# An antibody Fv against a NifU N-terminal domain protein

The target is an alphaproteobacterial NIF system FeS cluster assembly protein containing a NifU N-terminal domain: MNDPLYQAEILELAKQGRSIGRLESPTVSARVDNPICGDRITVDLAITEDRITDVGAKVQGCALCQAAAAIIAIESIGTDVDQLTRVRDSVAAYLAGTTAEAALPWTRLANFAPVRDARSRHDCVLLPFKAAANAVATLETVNS

The starting Fv, numbered sequentially along each chain, is: VH: QITLKESGPTLVKPTQTLTLTCTFSGFSLDDDSVVVSWIRQPPGKALEWLASIGAYDLKDYNPSLKSRLTVTKDTSKNQVVLTMTNMDPVDTATYYCARERLGSFDYWGQGTLVTVSS VL: DIQMTQSPSSLSTSVGDRVTITCRASQDITDELAWYQQKPGKAPKLLIYDATNLQSGVASRFSGSGSGTDFTFTISSLQPEDVATYFCQQDYTNVTTFGQGTKLEIK

In silico complex, binder last:
């Protein structure tokens, strides 16, 4: 399969995303369904002193969704919880074409460059970032 | 109409390798939202998930059996193939292939009983 | 692995009776549980997904409830064709597991 959306780096990340696994005792979790594309993603976060210490996920969806989950699991450990909301917004703007690659907070996100021309796939890529940001939002509710 | 059907040997000797084929119709594994899974049921016992394969050769294996299992697909034939090495009498079971969507198995093959004995 | 424990292991009751079967998960699985019916010599049939949602084409006398660790499957009025083994399945983790089953018979 040589689809321009599914180049080797994306498929390798998707294999990693499929193997993340759920956290036994997450601090927060969120699930997001996309009934249009049939995807479901759950993101678990372990958080200590507003820092992400571990990430879990279960991805029931396409290879793009799985690759996005892997990037979150690789890049978010050690960052502050507010980073995930900023990453979600940055990916959305990048896919929409309103920001350049240099504005991306994580260089691995550039692997989604081919998706910019595939508007029907934007929501699949965004789903894990939405789940992660929703999990962070749950933490703010609990702390308020 | 969605159908799945298992085929392969019904009798296997200990230590041999089992190869089962699932032939399906009415859906495609190019559809990112579906997965084909192998599940077995020893006589009178609970179902046990073995392996799954989806789009782009994305695969999962039951960790307790992973060293013995290989799952592959041929999308041009609408087939999924399970290989299980070093068969033992405790592996005697009915083997099913099933379609998985959102974590549930909505369509099943009729199953094939595989007996492992000398 | 998440263990799924069903109760009772078998049940004998009359046509028209309400049937209740329970499933307990060894950890919190939210609502990520399905119920299946398996008649003798046949493949399983999906009845309920996500703990409460009736699969398309399944009779409305079947229902599911619960979340977390404790789940209940109910047949509101038992019919003769409902003689089968019923079991639950968790899909919370990538290693899906099944309950041992509850054999339902009619007196």
């Amino acid at each position: 399969m040589n689809d321009p959306l599914y180049q080797a780096e994306i498929l390798e990340l998707a294999k990693q995303g499929r193997s993340i696994g759920r956290l036994e005792s997450p601090t927060v979790s969120a699930r997001v369904d996309n009934p249009i594309c049939g995807d479901r993603i759950t993101v678990d976060l372990a958080i200590t002193e507003d820092r992400i210490t571990d990430v879990g996920a279960k991805v029931q969806g396409c290879a793009l969704c799985q690759a996005a989950a892997a990037i979150i699991a690789i890049e978010s450990i050690g960052t502050d919880v507010d980073q995930l909301t900023r990453v979600r917004d940055s990916v959305a703007a990048y896919l929409a074409g309103t920001t350049a690659e240099a504005a991306l907070p994580w260089t691995r996100l550039a692997n989604f460059a081919p998706v910019r021309d595939a508007r029907s796939r934007h929501d699949c890529v965004l789903l894990p970032f939405k789940a992660a940001a929703n999990a962070v939002a749950t933490l703010e509710t609990v702390n308020s | 109409q969605i159908t799945l059907k298992e085929s392969g040997p019904t009798l296997v000797k200990p230590t041999q390798t089992l190869t089962l084929t699932c032939t399906f119709s009415g859906f495609s594994l190019d559809d990112d939202s579906v997965v084909v899974s192998w599940i077995r049921q020893p006589p009178g016992k609970a179902l046990e998930w073995l392996a799954s394969i989806g789009a782009y050769d994305l695969k999962d294996y039951n960790p307790s059996l992973k060293s013995r299992l290989t799952v592959t697909k041929d999308t041009s034939k609408n087939q999924v193939v399970l290989t299980m090495t070093n068969m033992d009498p405790v592996d005697t079971a009915t083997y099913y292939c099933a379609r998985e969507r959102l974590g549930s198995f909505d369509y099943w093959g009729q199953g094939t009983l595989v007996t492992v004995s000398s | 692995d998440i263990q799924m424990t069903q109760s009772p292991s078998s049940l004998s009751t009359s046509v028209g009776d309400r049937v209740t079967i329970t499933c307990r998960a060894s950890q919190d699985i939210t609502d990520e549980l399905a119920w299946y019916q398996q008649k003798p010599g046949k493949a399983p049939k999906l009845l309920i997904y996500d703990a409460t949602n009736l699969q398309s084409g399944v009779a409305s006398r079947f229902s599911g409830s619960g979340s977390g660790t404790d789940f209940t499957f109910t047949i509101s009025s038992l019919q003769p064709e409902d003689v089968a083994t019923y079991f639950c399945q968790q899909d919370y983790t990538n290693v899906t597991t099944f309950g041992q089953g509850t054999k339902l018979e009619i007196k």

The target site spans helices bearing A14, K15, R18 and R121, strands bearing R31, G38, R40, K58 and Q60, and loop residues including R22. Every structure and binding effect described here is a computational prediction, not a measurement. Each candidate modifies, and is compared with, the working design, meaning the best so far.

## The light chain and the basic patch

The first candidate combines heavy-chain G103F with light-chain E32L+D50T. The glycine only grazes target Q60, while E32 forms salt bridges with target R22 and R31, and D50 with target R40. The predicted effect is strongly negative, and no reliable pose emerges. Lost charge pairing is a plausible cause, though the bulky phenylalanine may contribute.

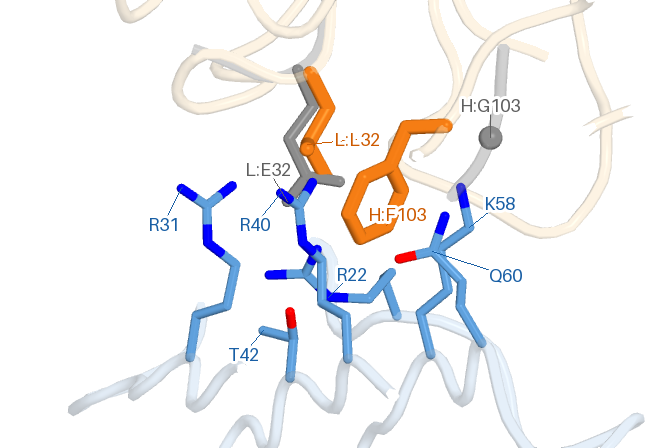
Light-chain E32L and heavy-chain G103F, overlaid on the earlier pose near target R22, R31 and Q60, with old side chains gray, new ones orange and target residues blue. These views use one predicted model apiece and draw its polar contacts as dashes; the text goes by what most predictions agree on, which may be fewer bonds.

Next come heavy-chain V35I and light-chain D91S. The valine brushes target R18, and the aspartate's backbone hydrogen-bonds to target K58. Predicted affinity rises, and both replacements enter the working design. Those contacts persist, and heavy-chain L102 now rests against target R40. A small packing adjustment may be responsible, but neither replacement can be credited alone.

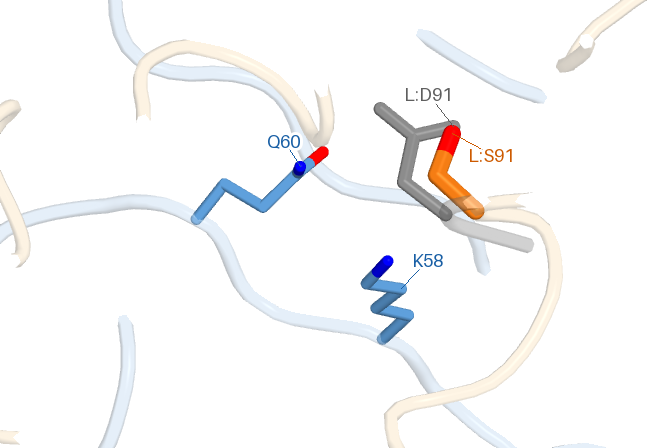
Light-chain D91S beside target K58 and Q60.

Light-chain E32D shortens the acid that pairs with target R22 and R31. This candidate is far inferior by the score, and its placement is uncertain. Since the charge is unchanged, glutamate's extra reach probably matters.

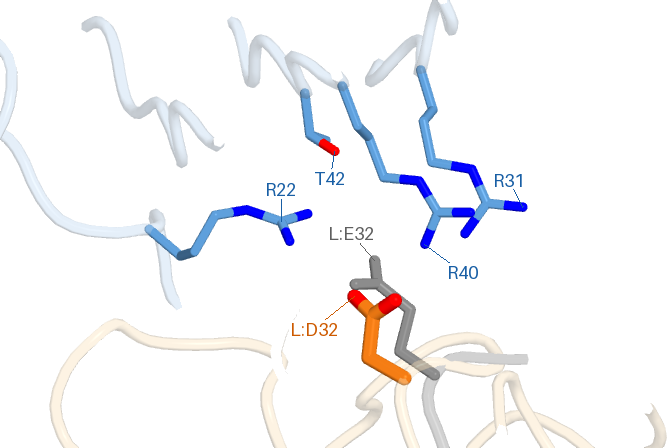
Light-chain E32D with target R22, R31 and R40.

## Contacts across the helices and strands

Heavy-chain L58Q+L102T makes two leucines polar: L58 lies against target K15 and R18, and L102 against target R40. The pair underperforms in silico and yields no dependable pose. Lysine and arginine have hydrocarbon stems, which leucine may cover better.

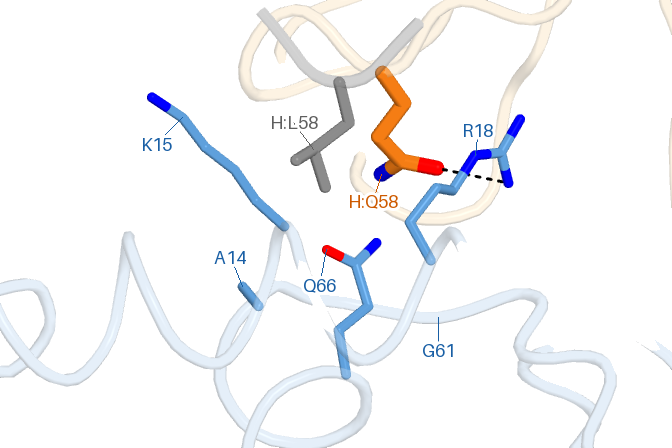
Heavy-chain L58Q near target A14, K15 and R18.

In heavy-chain D32I+G103S, the outgoing aspartate touches target C62 and forms a salt bridge with target R121, while the glycine skims target Q60. The candidate is predicted to bind more weakly. Isoleucine contacts C62 and R121 without pairing charges, and serine hydrogen-bonds to target K58 and Q60. The new bonds may not repay the lost salt bridge.

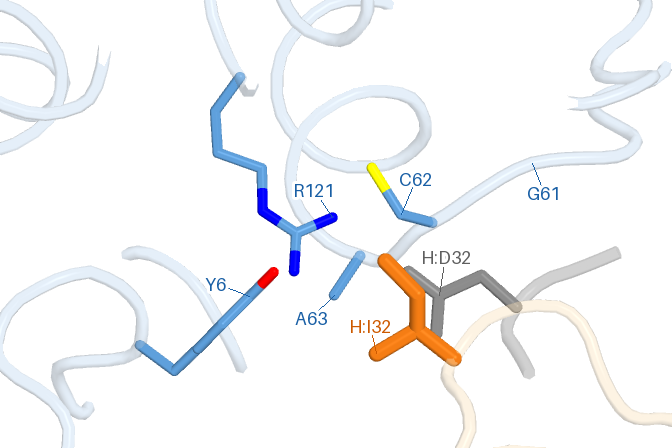
Heavy-chain D32I among target Y6, C62 and R121.

Heavy-chain D60A+L102T replaces an aspartate salt-bridged to target R18 and the leucine against target R40. Predicted affinity falls. Alanine hardly reaches R18, whereas threonine keeps the R40 contact and adds a backbone hydrogen bond to target Q60. The missing charge is a likely cost, although threonine appears in an earlier losing pair too.

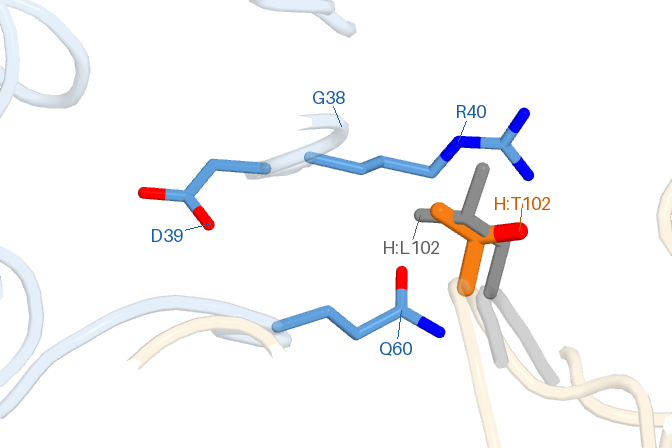
Heavy-chain L102T beside target G38, R40 and Q60.

Heavy-chain L58Y comes with light-chain Y92D. The leucine meets target K15 and R18, while Y92 lies against target R22 and hydrogen-bonds to it. The candidate underperforms badly in silico, with no trustworthy pose. Removing the ring beside R22, crowding the helix, or both could explain this.

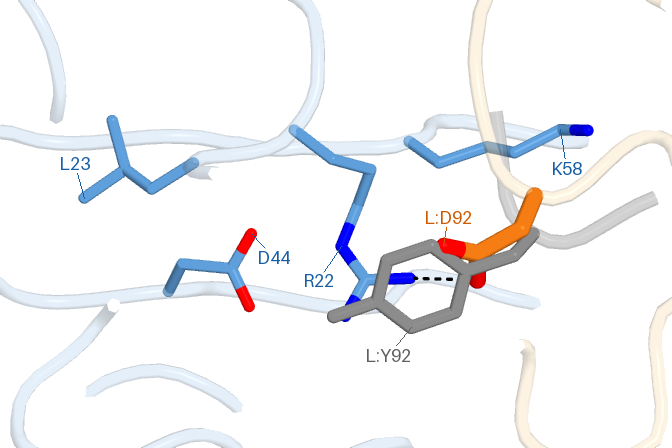
Light-chain Y92D near target R22, L23 and K58.

Light-chain S91D+T93D alters residues whose backbones hydrogen-bond to target K58; the threonine also touches target R22. Predicted affinity is essentially unchanged, and the working design stays. The R22 contact goes, but the backbone bonds survive, which may explain the tolerance. Extra negative charge brings no evident gain.

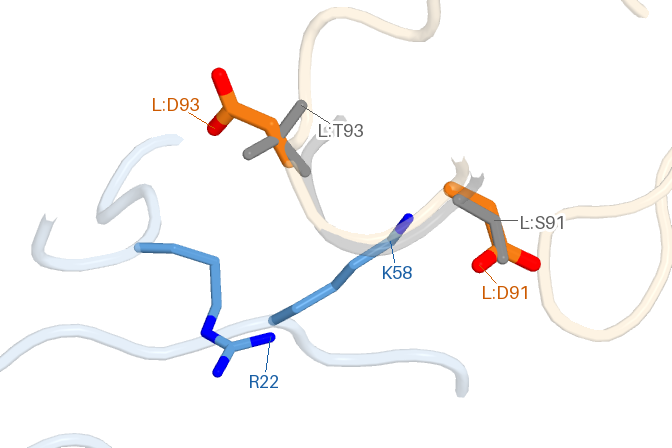
Light-chain S91D+T93D with target R22 and K58.

## Around target R18 and the G38–R40 strand

Heavy-chain G54F puts a ring where glycine has no lasting target contact. The predicted effect is strongly positive, and the replacement is kept. Phenylalanine settles against target R18, probably because an aromatic face suits arginine's flat, charged group. Heavy-chain S33 also gains a hydrogen bond to target D39. Meanwhile, R18 loses its packing with heavy-chain D60 and its backbone bond to light-chain N94.

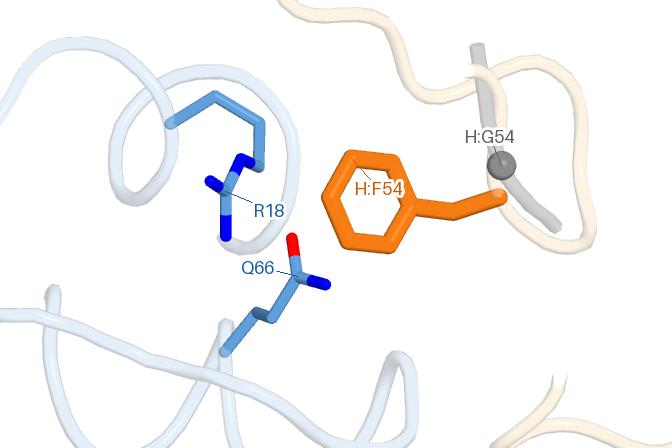
Heavy-chain G54F beside target R18 and Q66.

Heavy-chain R101Y+L102M accompanies light-chain T96Y. The arginine grazes target C37 and G38, the leucine contacts target G38 and R40, and the threonine has no steady partner. This candidate is predicted to bind more tightly and becomes the working design.

Heavy-chain Y101 covers target G38, and M102 spreads over target D33, G38 and R40, with a backbone hydrogen bond to R40. Light-chain Y96 both packs against and hydrogen-bonds to target K58. Heavy-chain I35 now meets target Q60, and light-chain N94 meets K58, while heavy-chain D32 leaves target C62. Fuller strand coverage and less positive charge may both help, though the contributions cannot be separated.

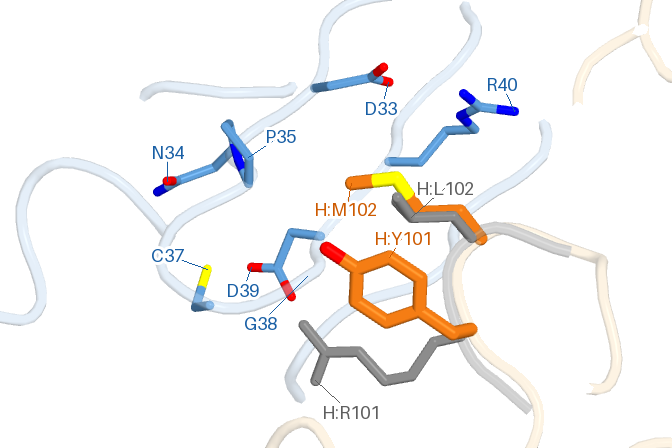
Heavy-chain R101Y+L102M near target D33, G38 and R40.

Heavy-chain F54A+M102R exchanges the ring on target R18 and the methionine over target D33, G38 and R40. Predicted affinity falls steeply. Alanine scarcely reaches R18. Arginine gains a salt bridge to D33 and hydrogen bonds to the target backbone, but sits near the positive R40. Lost packing and repulsion plausibly outweigh those gains.

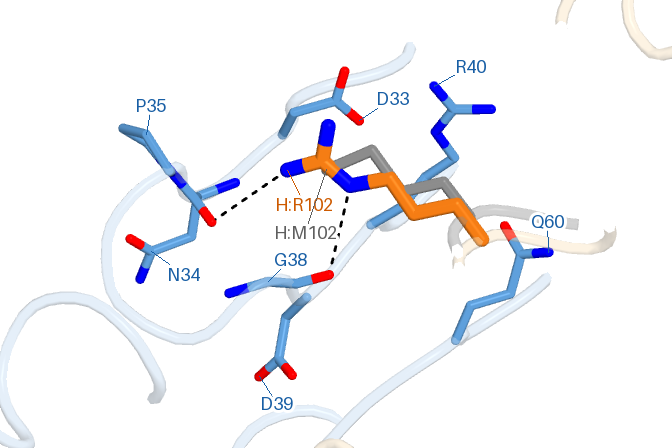
Heavy-chain M102R among target D33, N34, G38 and R40.

Heavy-chain L58W and light-chain D50E enlarge the leucine against target A14, K15, R18 and A63, and the acid paired with target R40. The result is far inferior by the score. Glutamate keeps the salt bridge, and tryptophan trades K15 for target Q66. Heavy-chain S33 loses its bonds to target C37 and D39, and heavy-chain I35 leaves target Q60, suggesting that added bulk shifts the fit.

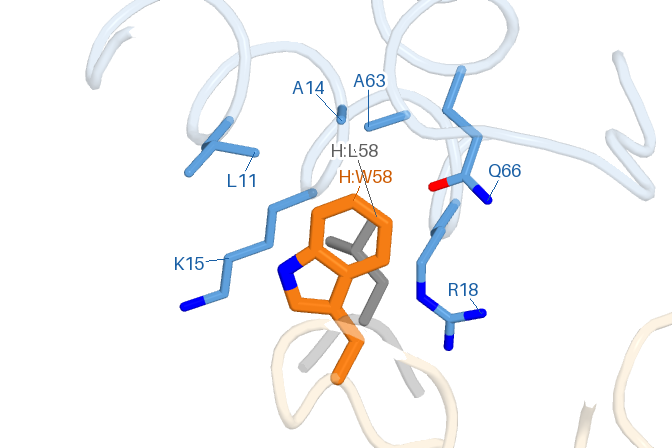
Heavy-chain L58W with target A14, R18, A63 and Q66.

## The third heavy-chain loop and target Q60

Heavy-chain F54A+E100L is combined with light-chain S91G. Beforehand, phenylalanine covers target R18, glutamate hydrogen-bonds to target Q60, and serine's backbone bonds to target K58. The candidate is predicted to bind much more weakly. Alanine makes no lasting contact, and leucine bonds to Q60 through its backbone. Glycine retains the K58 bond, but light-chain T93 loses its own. Given the earlier gain from G54F alone, removing the ring probably explains part of the drop.

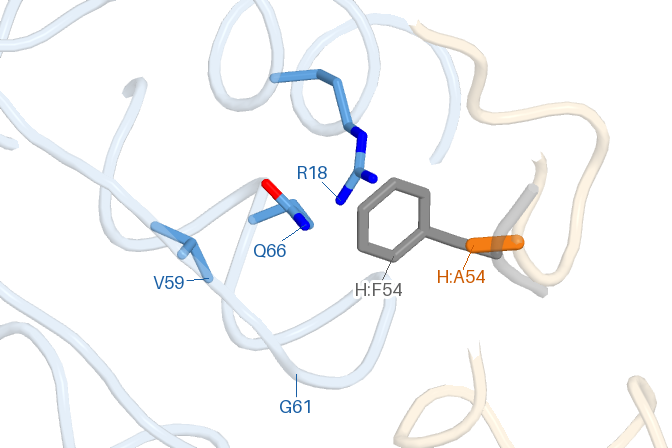
Heavy-chain F54A near target R18 and Q66.

Heavy-chain G103R introduces a long, positive side chain where glycine just brushes target Q60. The predicted effect is large and negative. Arginine contacts target R40, K58 and Q60 and makes new hydrogen bonds, while heavy-chain S33 loses its bond to target D39. Repulsion from R40 and K58 likely outweighs the added contacts. Space may also be limiting, since candidates with phenylalanine or serine here lose too.

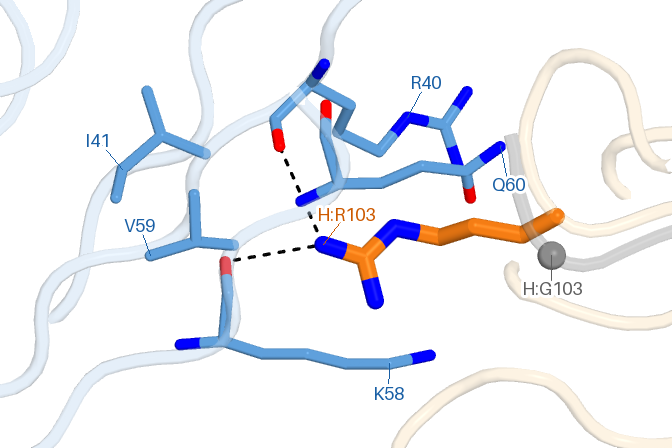
Heavy-chain G103R among target R40, K58 and Q60.

Heavy-chain E100S+Y101T shortens the glutamate bonded to target Q60 and the tyrosine over target G38. It underperforms in silico. Neither new residue holds a target contact, and light-chain T93 and Y96 lose hydrogen bonds to target K58. The smaller side chains apparently cannot span the gap, and a new salt bridge from light-chain E32 to target R40 does not compensate.

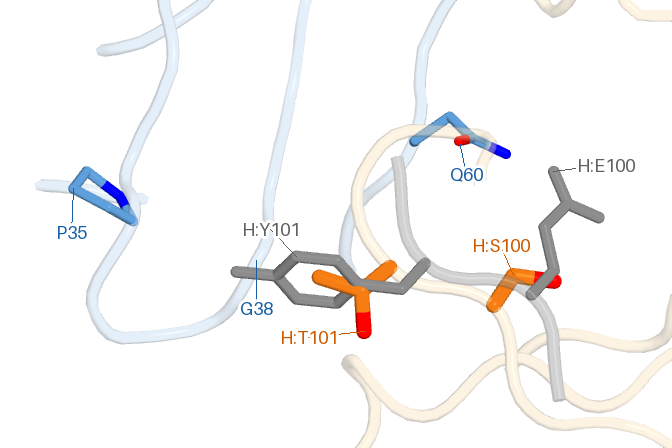
Heavy-chain E100S+Y101T beside target P35, G38 and Q60.

## The whole interface

The best design carries heavy-chain V35I+G54F+R101Y+L102M and light-chain D91S+T96Y. It is far superior to the start by the score, and its interface is modelled with confidence.

Its sequence is: VH: QITLKESGPTLVKPTQTLTLTCTFSGFSLDDDSVIVSWIRQPPGKALEWLASIFAYDLKDYNPSLKSRLTVTKDTSKNQVVLTMTNMDPVDTATYYCAREYMGSFDYWGQGTLVTVSS VL: DIQMTQSPSSLSTSVGDRVTITCRASQDITDELAWYQQKPGKAPKLLIYDATNLQSGVASRFSGSGSGTDFTFTISSLQPEDVATYFCQQSYTNVYTFGQGTKLEIK

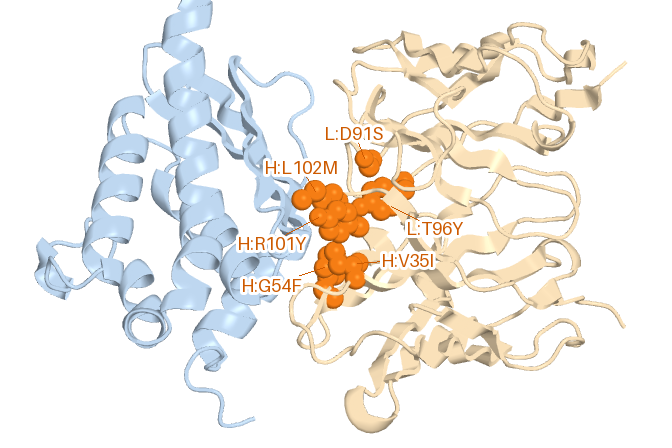
The final complex, with the target pale blue, the binder pale orange and side chains differing from the start as orange spheres.

The predictions favor acids facing the target's arginines: heavy-chain D32 for R121, heavy-chain D60 for R18, light-chain D50 for R40, and light-chain E32 for R22 and R31. Only the last is tested alone, and it needs glutamate's length.

They also favor well-fitted packing, most clearly heavy-chain F54 on target R18. With less direct evidence, they support leucine at heavy-chain 58, a hydrogen-bonding glutamate at 100, tyrosine at 101 and flexible methionine at 102, along with light-chain Y92 and Y96 against target R22 and K58. Light-chain 91 and 93, which bond through their backbones, appear more tolerant.

The predictions disfavor removing the paired acids, trimming the contacting rings, placing large aromatics at heavy-chain 58, or enlarging heavy-chain G103. Positive charge beside target R40 and K58 fares poorly even when it brings new hydrogen bonds.